Our target is a START-like domain-containing protein from Bacteroidota, possibly just one domain of it: MKKSKIKIEYPLNNASLTILWNSIGTQYGLSEWFADEVTVDDTTYTFRWDDWEQEARLLHLRQNSYIRFQWEEDKGTDAYFEIKIVTSELTRELVLQVTDYAGPEEGDEVILLWNKSVEKLRRLTGM

Our starting binder is an antibody Fv: VH: EVQLVQSGAEVKKPGASVKVSCKASGYTFTDHWMHWVRQAPGQGLEWIGGIDPKDGETKYRQKFQGRVTMTADTSTSTVYMELSSLRSEDTAVYYCARAADKIGGVVADFLPAVWGQGTLVTVSS VL: DVQVTQSPSSLSASVGDRVTITCRSSQSLYVNPRVKALSWYLHKPGKAPQLLIYEASKRASGVPDRFSGSGSGTDFTLTISSLQPEDFATYYCMQNLNSTVTFGQGTKVEIK

Co-folded model of the target and the binder:
């Protein structure tokens, strides 16, 4: 089944670019909110949740901007996930943009899972 | 070729203990969790627990906590499951099962995929 | 602990029939946005259980493509598109979230 792109925006309050980048763009930062543990070997990231591990390949990283991954199971497809920092033209606040891909009936659950992870990030960083 | 060979059938009386062995070959013994699953006559599959041979960490189903002990001997690549205070309802075929290999970049330590032949344990007066 | 409940408990079917078995979990089985901690097993008397489907929808190696799994969150389905003589067995769903393993009660598929 072909997966469809999902985009989610999370406005942040009083966010620091430096703190936010350290949270989304580093092994340590990701292990604080996105996964329980993160290990990195060259461009292969291994994310652990409890007794489950899942590998992703780092596709592209732009410091203070975004990090993009492809799950190993999605290799050879157009699917990826990305966490990106942008500035809202309306509010001038930082916004966290998440891009992911989901199957035809999975979109709402994927969004809910991202919402839970980002709420953890908000709590840890006060944003 | 991955193989799990279990010890032979056992007949026990209520109140006794039984220790079933599972000898592994064809892979690196310490790289995968080993699980134990049983099936009583006319009943479904029931997970008992598992052990990580790397460090001896165990996880047991709450129902068996206090009655089951799992151990691993890395020198012989063998896992043991000991069940004490046996009752007639413990009569079952007991299987060891190794966790799956990594598939598509995913590892699940609690996904039984390679199975032993089973060991019949009969508890009768 | 997470509970999983299968339906039906048993069914009778003929060779060539489409068979559908459902599994409902007491809580969501998502590990992360991609991975669901739900598997299906086949078990015949006198033989070891056999893994058919893992991560809700992925066929294990060597499993014929007439077996398919689907579902999300708490509701999952195993489908056999055209039942074959060798498919008479008891089928179990299994969850493996949070370092535990729970099998459903099983669905016995019998030939008419």
């Amino acid at each position: 089944m072909k997966k469809s792109k999902i985009k989610i925006e999370y406005p942040l309050n009083n966010a620091s670019l430096t703190i936010l980048w350290n949270s989304i763009g580093t092994q340590y930062g990701l292990s604080e909110w996105f996964a329980d543990e993160v290990t990195v070997d060259d461009t292969t990231y291994t994310f652990r949740w409890d007794d489950w591990e899942q590998e992703a390949r780092l596709l592209h990283l732009r410091q203070n901007s975004y990090i993009r991954f492809q799950w190993e199971e999605d290799k050879g497809t157009d699917a990826y996930f990305e966490i990106k920092i942008v500035t809202s033209e309306l509010t001038r606040e930082l916004v966290l943009q998440v891009t992911d891909y989901a199957g035809p009936e999975e979109g709402d659950e994927v969004i809910l899972l991202w919402n839970k992870s980002v709420e953890k990030l908000r709590r840890l960083t006060g944003m | 070729e991955v193989q799990l060979v279990q010890s032979g059938a056992e007949v026990k009386k209520p109140g006794a203990s039984v220790k079933v062995s599972c000898k592994a070959s064809g892979y690196t013994f310490t790289d995968h969790w080993m699980h134990w699953v049983r099936q009583a006559p006319g009943q479904g599959l029931e997970w008992i627990g598992g052990i990580d041979p790397k460090d001896g960490e165990t996880k047991y189903r709450q129902k068996f906590q206090g009655r089951v002990t799992m151990t691993a001997d890395t020198s012989t690549s063998t896992v043991y499951m000991e069940l004490s205070s046996l009752r007639s309802e413990d009569t079952a075929v007991y299987y060891c099962a190794r966790a799956a290999d990594k598939i598509g970049g995913v590892v699940a330590d609690f996904l039984p995929a390679v199975w032993g032949q089973g060991t019949l344990v009969t508890v009768s007066s | 602990d997470v509970q999983v409940t299968q339906s039906p408990s048993s069914l009778s079917a003929s060779v060539g029939d489409r068979v559908t078995i459902t599994c409902r979990s007491s809580q969501s089985l998502y590990v992360n946005p991609r991975v669901k901690a739900l598997s299906w097993y086949l078990h015949k008397p006198g033989k070891a259980p056999q893994l058919l489907i893992y991560e809700a929808s992925k066929r294990a190696s060597g499993v014929p493509d007439r077996f398919s799994g689907s579902g999300s969150g708490t509701d999952f389905t195993l489908t056999i598109s055209s039942l074959q003589p060798e498919d008479f067995a008891t089928y179990y769903c299994m969850q493996n979230l949070n370092s535990t393993v729970t099998f459903g009660q099983g669905t016995k598929v019998e030939i008419k």

Binder residues carry HC or LC, for heavy or light chain, and all others belong to the target. Numbering is sequential along each chain. Every structure and binding change we discuss comes from a computational prediction, and none is measured.

The site centres on the target's strands from R48 to E55, which display W49 and W52 and turn through D50 and D51. More acids lie nearby, including E73 and D100, along with a helix bearing V110 and L113. The binder's CDR-H3 pairs its backbone with D51, E53 and E55, CDR-L1 covers the tryptophans and the helix, and CDR-L3 meets the acidic turn.

We begin with HC D52→R and LC P33→R. The aspartate, in CDR-H2, has no stable target contact, while the proline, in CDR-L1, rests against V110 and L113. Introducing the pair sharply lowers predicted affinity, so the starting design remains our reference, the best so far. The variant has no reliable pose, and this step cannot apportion the loss.

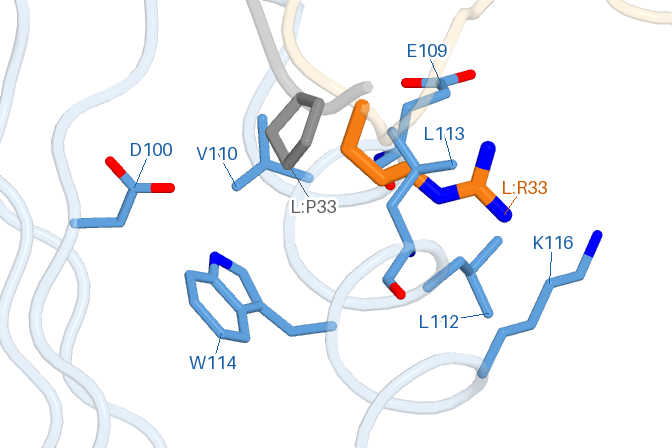
LC P33→R, overlaid on the earlier pose near V110, L113 and W114, with the old side chain gray, the new one orange and target residues blue. The close-ups each come from a single predicted structure, whose polar contacts are dashed; a bond that most other predictions lack is treated as absent in the text.

Now take HC D52→R alone, replacing that same unengaged aspartate. The predicted consequence is weakened binding, and the reference stands. The pose is again uncertain, so contacts offer no explanation.

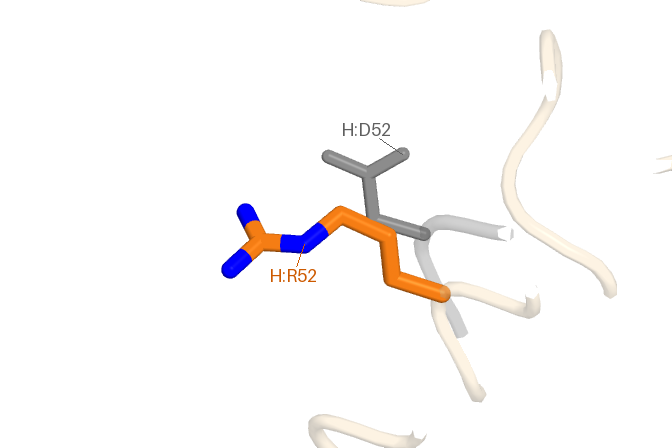
HC D52→R, with no target residue close enough to draw.

Next, HC D52→R comes with HC D109→F. This second aspartate, in CDR-H3, forms a salt bridge with R48 and a backbone hydrogen bond with D51. What this variant does to predicted binding is improve it greatly, and both substitutions enter the reference. The phenylalanine gives up the salt bridge, keeps the backbone bond and lies against D51 and E53. HC R52 has no steady partner, and LC S99 loses its bonds to D50. Comparison with the previous step credits the phenylalanine, probably because it adds packing while removing a negative charge beside two target acids.

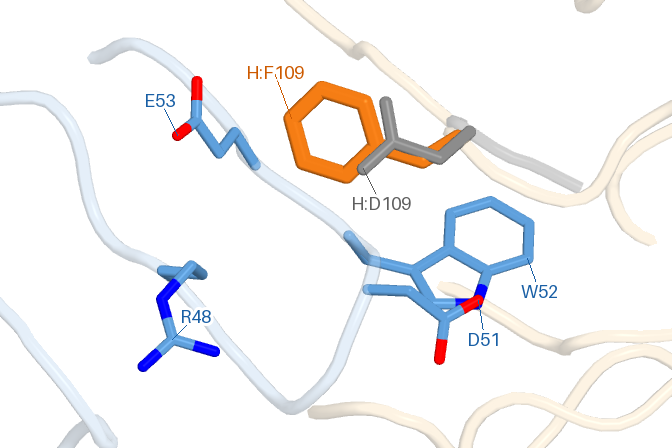
HC D109→F beside R48, D51, W52 and E53.

In CDR-L3, LC L97→K replaces a leucine that only grazes D51. Introducing it raises predicted affinity, and we carry it forward. The lysine just brushes W52, while LC R34 gains contact with K3. These contacts explain little, though a positive charge may suit so acidic a neighbourhood.

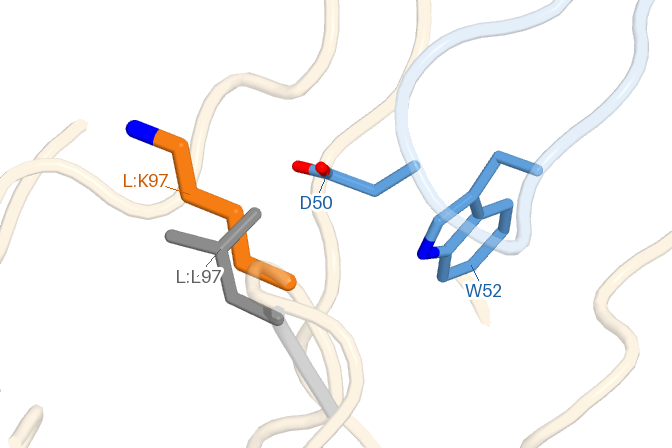
LC L97→K near D50 and W52.

We return to LC P33→R, now by itself, with the proline nestled against V110, L113 and W114. The consequence is greatly weakened binding in the prediction, so the proline stays. The arginine turns to W52 and forms a salt bridge with E73, while HC G104 loses its backbone bond to E73 and LC V31 leaves W49. With the loop as it stands, the new pairing seems to disrupt more than it supplies.

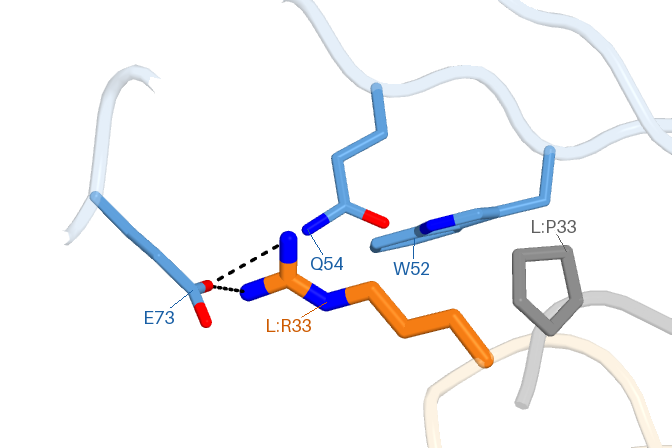
LC P33→R near W52, Q54 and E73, with the old binder overlaid on the new pose.

HC F110→Y adds a hydroxyl to a CDR-H3 ring that sits against D51. What it does to modelled binding is reduce it severely, and we keep the phenylalanine. The tyrosine still meets D51, and LC R34 slips off K3, which hardly explains so large a loss. Perhaps the hydroxyl is crowded, or sheds water without finding a partner.

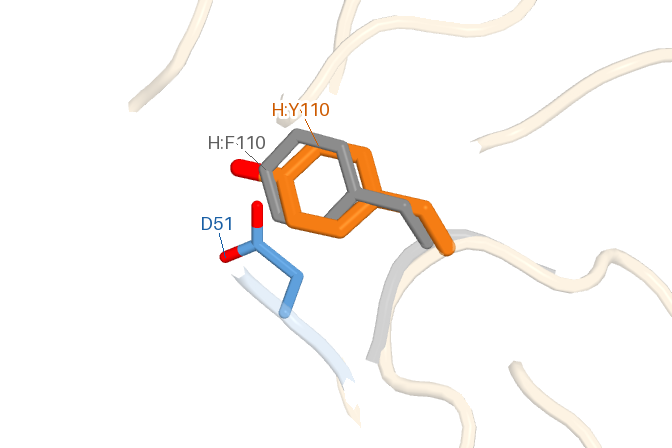
HC F110→Y beside D51.

Also in CDR-H3, HC G104→D replaces a glycine whose backbone bonds to that of E73. Introducing the aspartate keeps predicted affinity about level, so the reference is unchanged. The bond survives, and the new residue leans on E73. LC R34 trades its salt bridge with E73 for one with D100 and a bond to the Y101 backbone. Gains and losses may simply cancel.

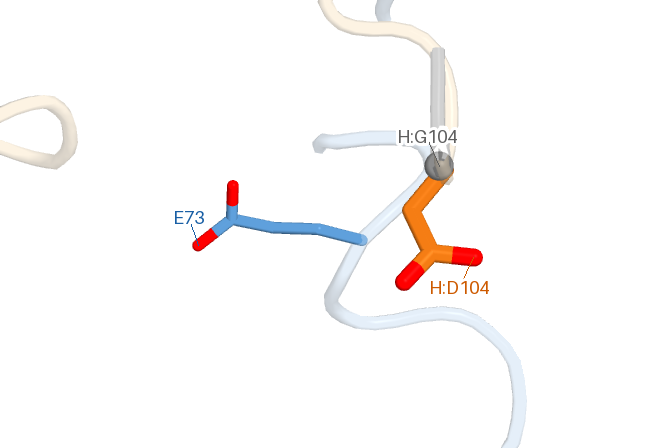
HC G104→D beside E73.

The next step makes two CDR-L1 substitutions, LC V31→A and LC V35→R. Both valines touch W52, and the first also touches W49. The predicted consequence is strengthened binding, and both substitutions join the reference. The arginine retains W52 and adds a hydrogen bond to Q54 and a salt bridge with E73, while the alanine merely skims L113. Their neighbours adjust: LC P33 moves from the helix to W49, LC N32 loses its bond to Q54, and LC R34 engages D100 and Y101. Arginine plausibly suits a spot where an aromatic ring adjoins an acid, but we cannot separate its effect from the alanine's.

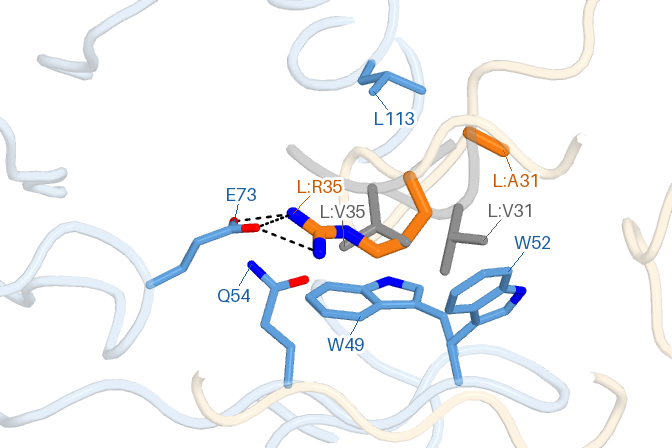
LC V31→A and LC V35→R among W49, W52, Q54, E73 and L113.

Now consider HC E57→K with HC A108→L. The CDR-H2 glutamate has no regular partner, and the CDR-H3 alanine contacts W52. What the pair does to predicted binding is essentially nothing, and neither is kept. The lysine forms a salt bridge with D50, and HC V107 and HC F109 gain packing. However, the leucine scarcely meets D51 and W52, LC Y30 leaves L113, and LC E55 leaves W52, possibly offsetting the gains.

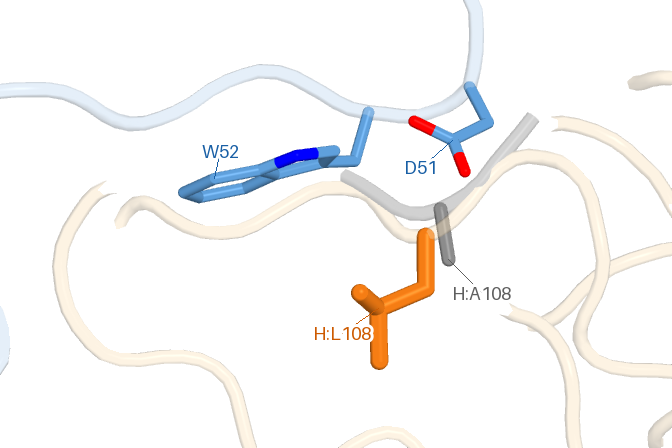
HC A108→L near D51 and W52.

LC N96→H changes a CDR-L3 asparagine that now makes only glancing contact with D51 and W52. Introducing it leaves expected affinity about the same, and the reference holds. The histidine settles against W52, and LC R34 picks up L113. Apparently this extra packing brings little net benefit.

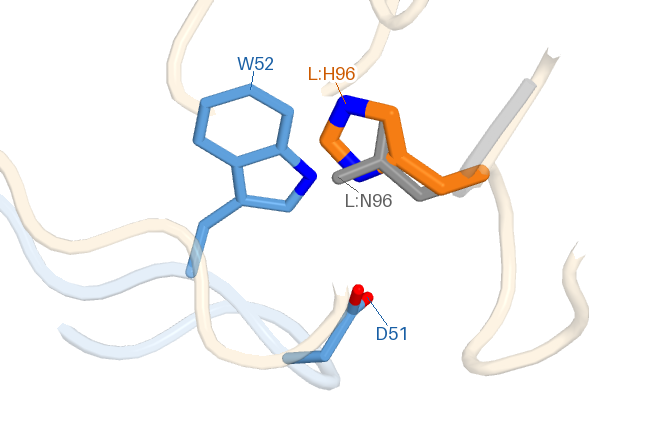
LC N96→H near D51 and W52.

Next we combine HC E57→K with LC P33→R. The glutamate is still unengaged, while the proline now lies against W49 and Q54. The computed consequence is preserved binding, and we adopt neither. The lysine again pairs with D50, and this time the arginine lies along F34, W49 and W71. The altered CDR-L1 may accommodate arginine better than before, or the lysine may compensate for it.

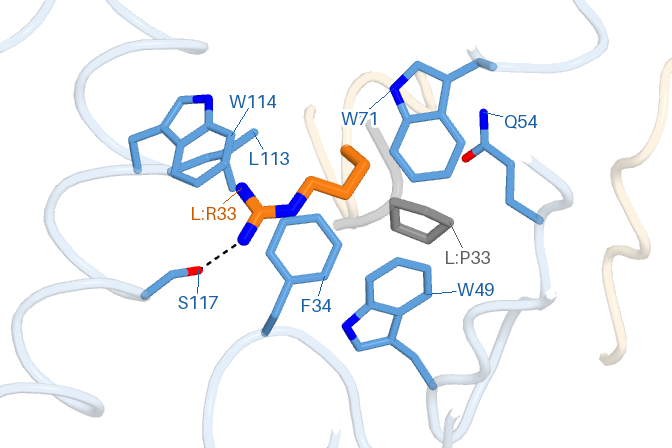
LC P33→R among F34, W49, Q54 and W71.

Another step pairs HC G105→H with LC S28→K. The CDR-H3 glycine bonds backbone to backbone with E55, and the CDR-L1 serine has no lasting contact. What this variant does to predicted binding is reduce it drastically, so we set it aside. No trustworthy pose emerges. A histidine might crowd the backbone pairing, but neither substitution is tested alone.

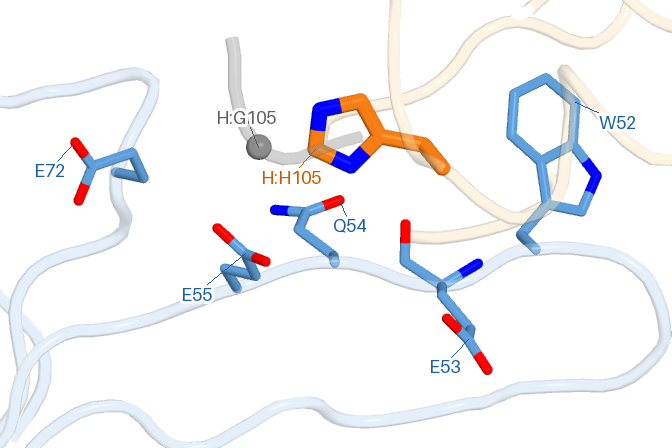
HC G105→H, overlaid on the earlier pose near E53, Q54, E55 and E72.

Then come HC V107→L and LC N96→F. The CDR-H3 valine shares a backbone hydrogen bond with E53, and the asparagine sits at the fringe of D51 and W52. Introducing both lowers predicted affinity steeply, and the reference stays. The complex cannot be placed with confidence. Two larger side chains may overfill the space along the target strand, though either could be responsible.

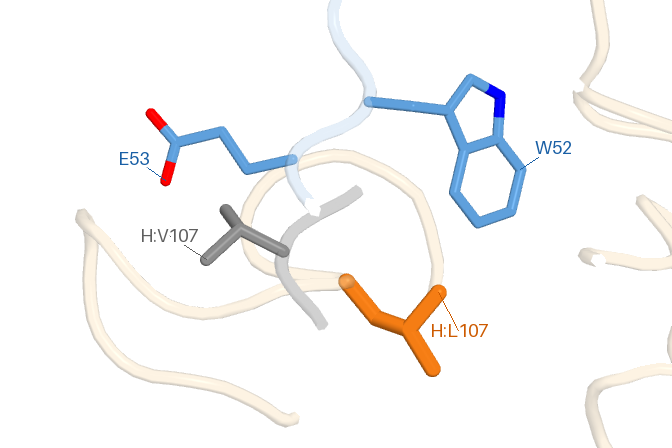
HC V107→L near W52 and E53.

HC V107→T revisits that valine opposite E53, together with LC S99→D, at a CDR-L3 serine that makes a backbone hydrogen bond to D51. The predicted consequence is weakened binding, and neither is retained. The threonine preserves the E53 bond. The aspartate loses the serine's bond and sits near D50, while HC R52 approaches R48. Repulsion between like charges may outweigh new contacts from HC F109 and LC N98, although the threonine's share is unknown.

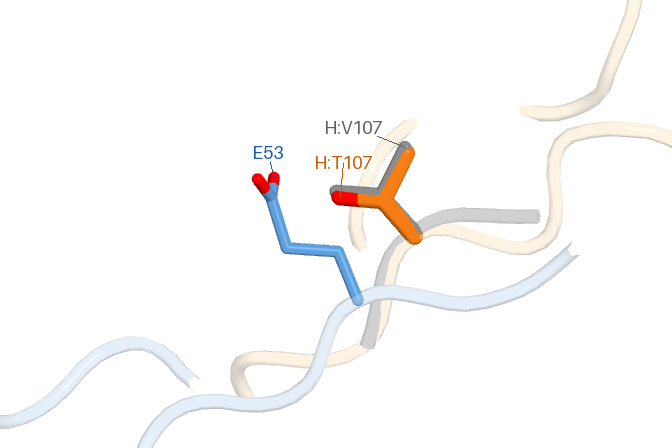
HC V107→T beside E53.

Our best design therefore carries HC D52→R, HC D109→F, LC V31→A, LC V35→R and LC L97→K. It has a confidently modelled interface and is predicted to bind far better than the start.

Here is its sequence: VH: EVQLVQSGAEVKKPGASVKVSCKASGYTFTDHWMHWVRQAPGQGLEWIGGIRPKDGETKYRQKFQGRVTMTADTSTSTVYMELSSLRSEDTAVYYCARAADKIGGVVAFFLPAVWGQGTLVTVSS VL: DVQVTQSPSSLSASVGDRVTITCRSSQSLYANPRRKALSWYLHKPGKAPQLLIYEASKRASGVPDRFSGSGSGTDFTLTISSLQPEDFATYYCMQNKNSTVTFGQGTKVEIK

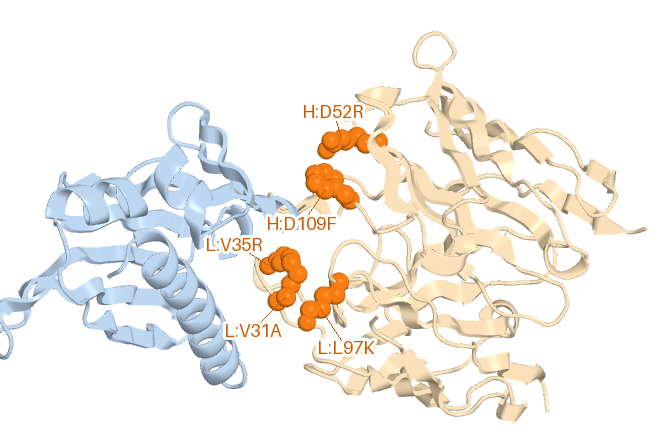
The whole final complex, with the target pale blue, the binder pale orange and side chains that differ from the start as orange spheres.

So what does this target want? The predictions favor a CDR-H3 whose backbone pairs with E55, E53 and D51, through HC G105, HC V107 and HC F109, with HC K102 offering a positive charge to E55. They favor phenylalanine at both HC 109 and HC 110, against the acidic turn. Around W52 the best design keeps the compact, nonpolar HC V106 and HC A108. In the light chain, the predictions favor lysine at LC 97, and arginine at LC 35 reaching E73, tested only together with alanine at LC 31.

They argue against tyrosine at HC 110, and give no reason to trade LC P33 for arginine, whose cost appears to depend on context. More tentatively, since the evidence comes from paired substitutions, they discourage extra bulk at HC 105 or HC 107, phenylalanine at LC 96, and an acid at LC 99 facing the target's D50.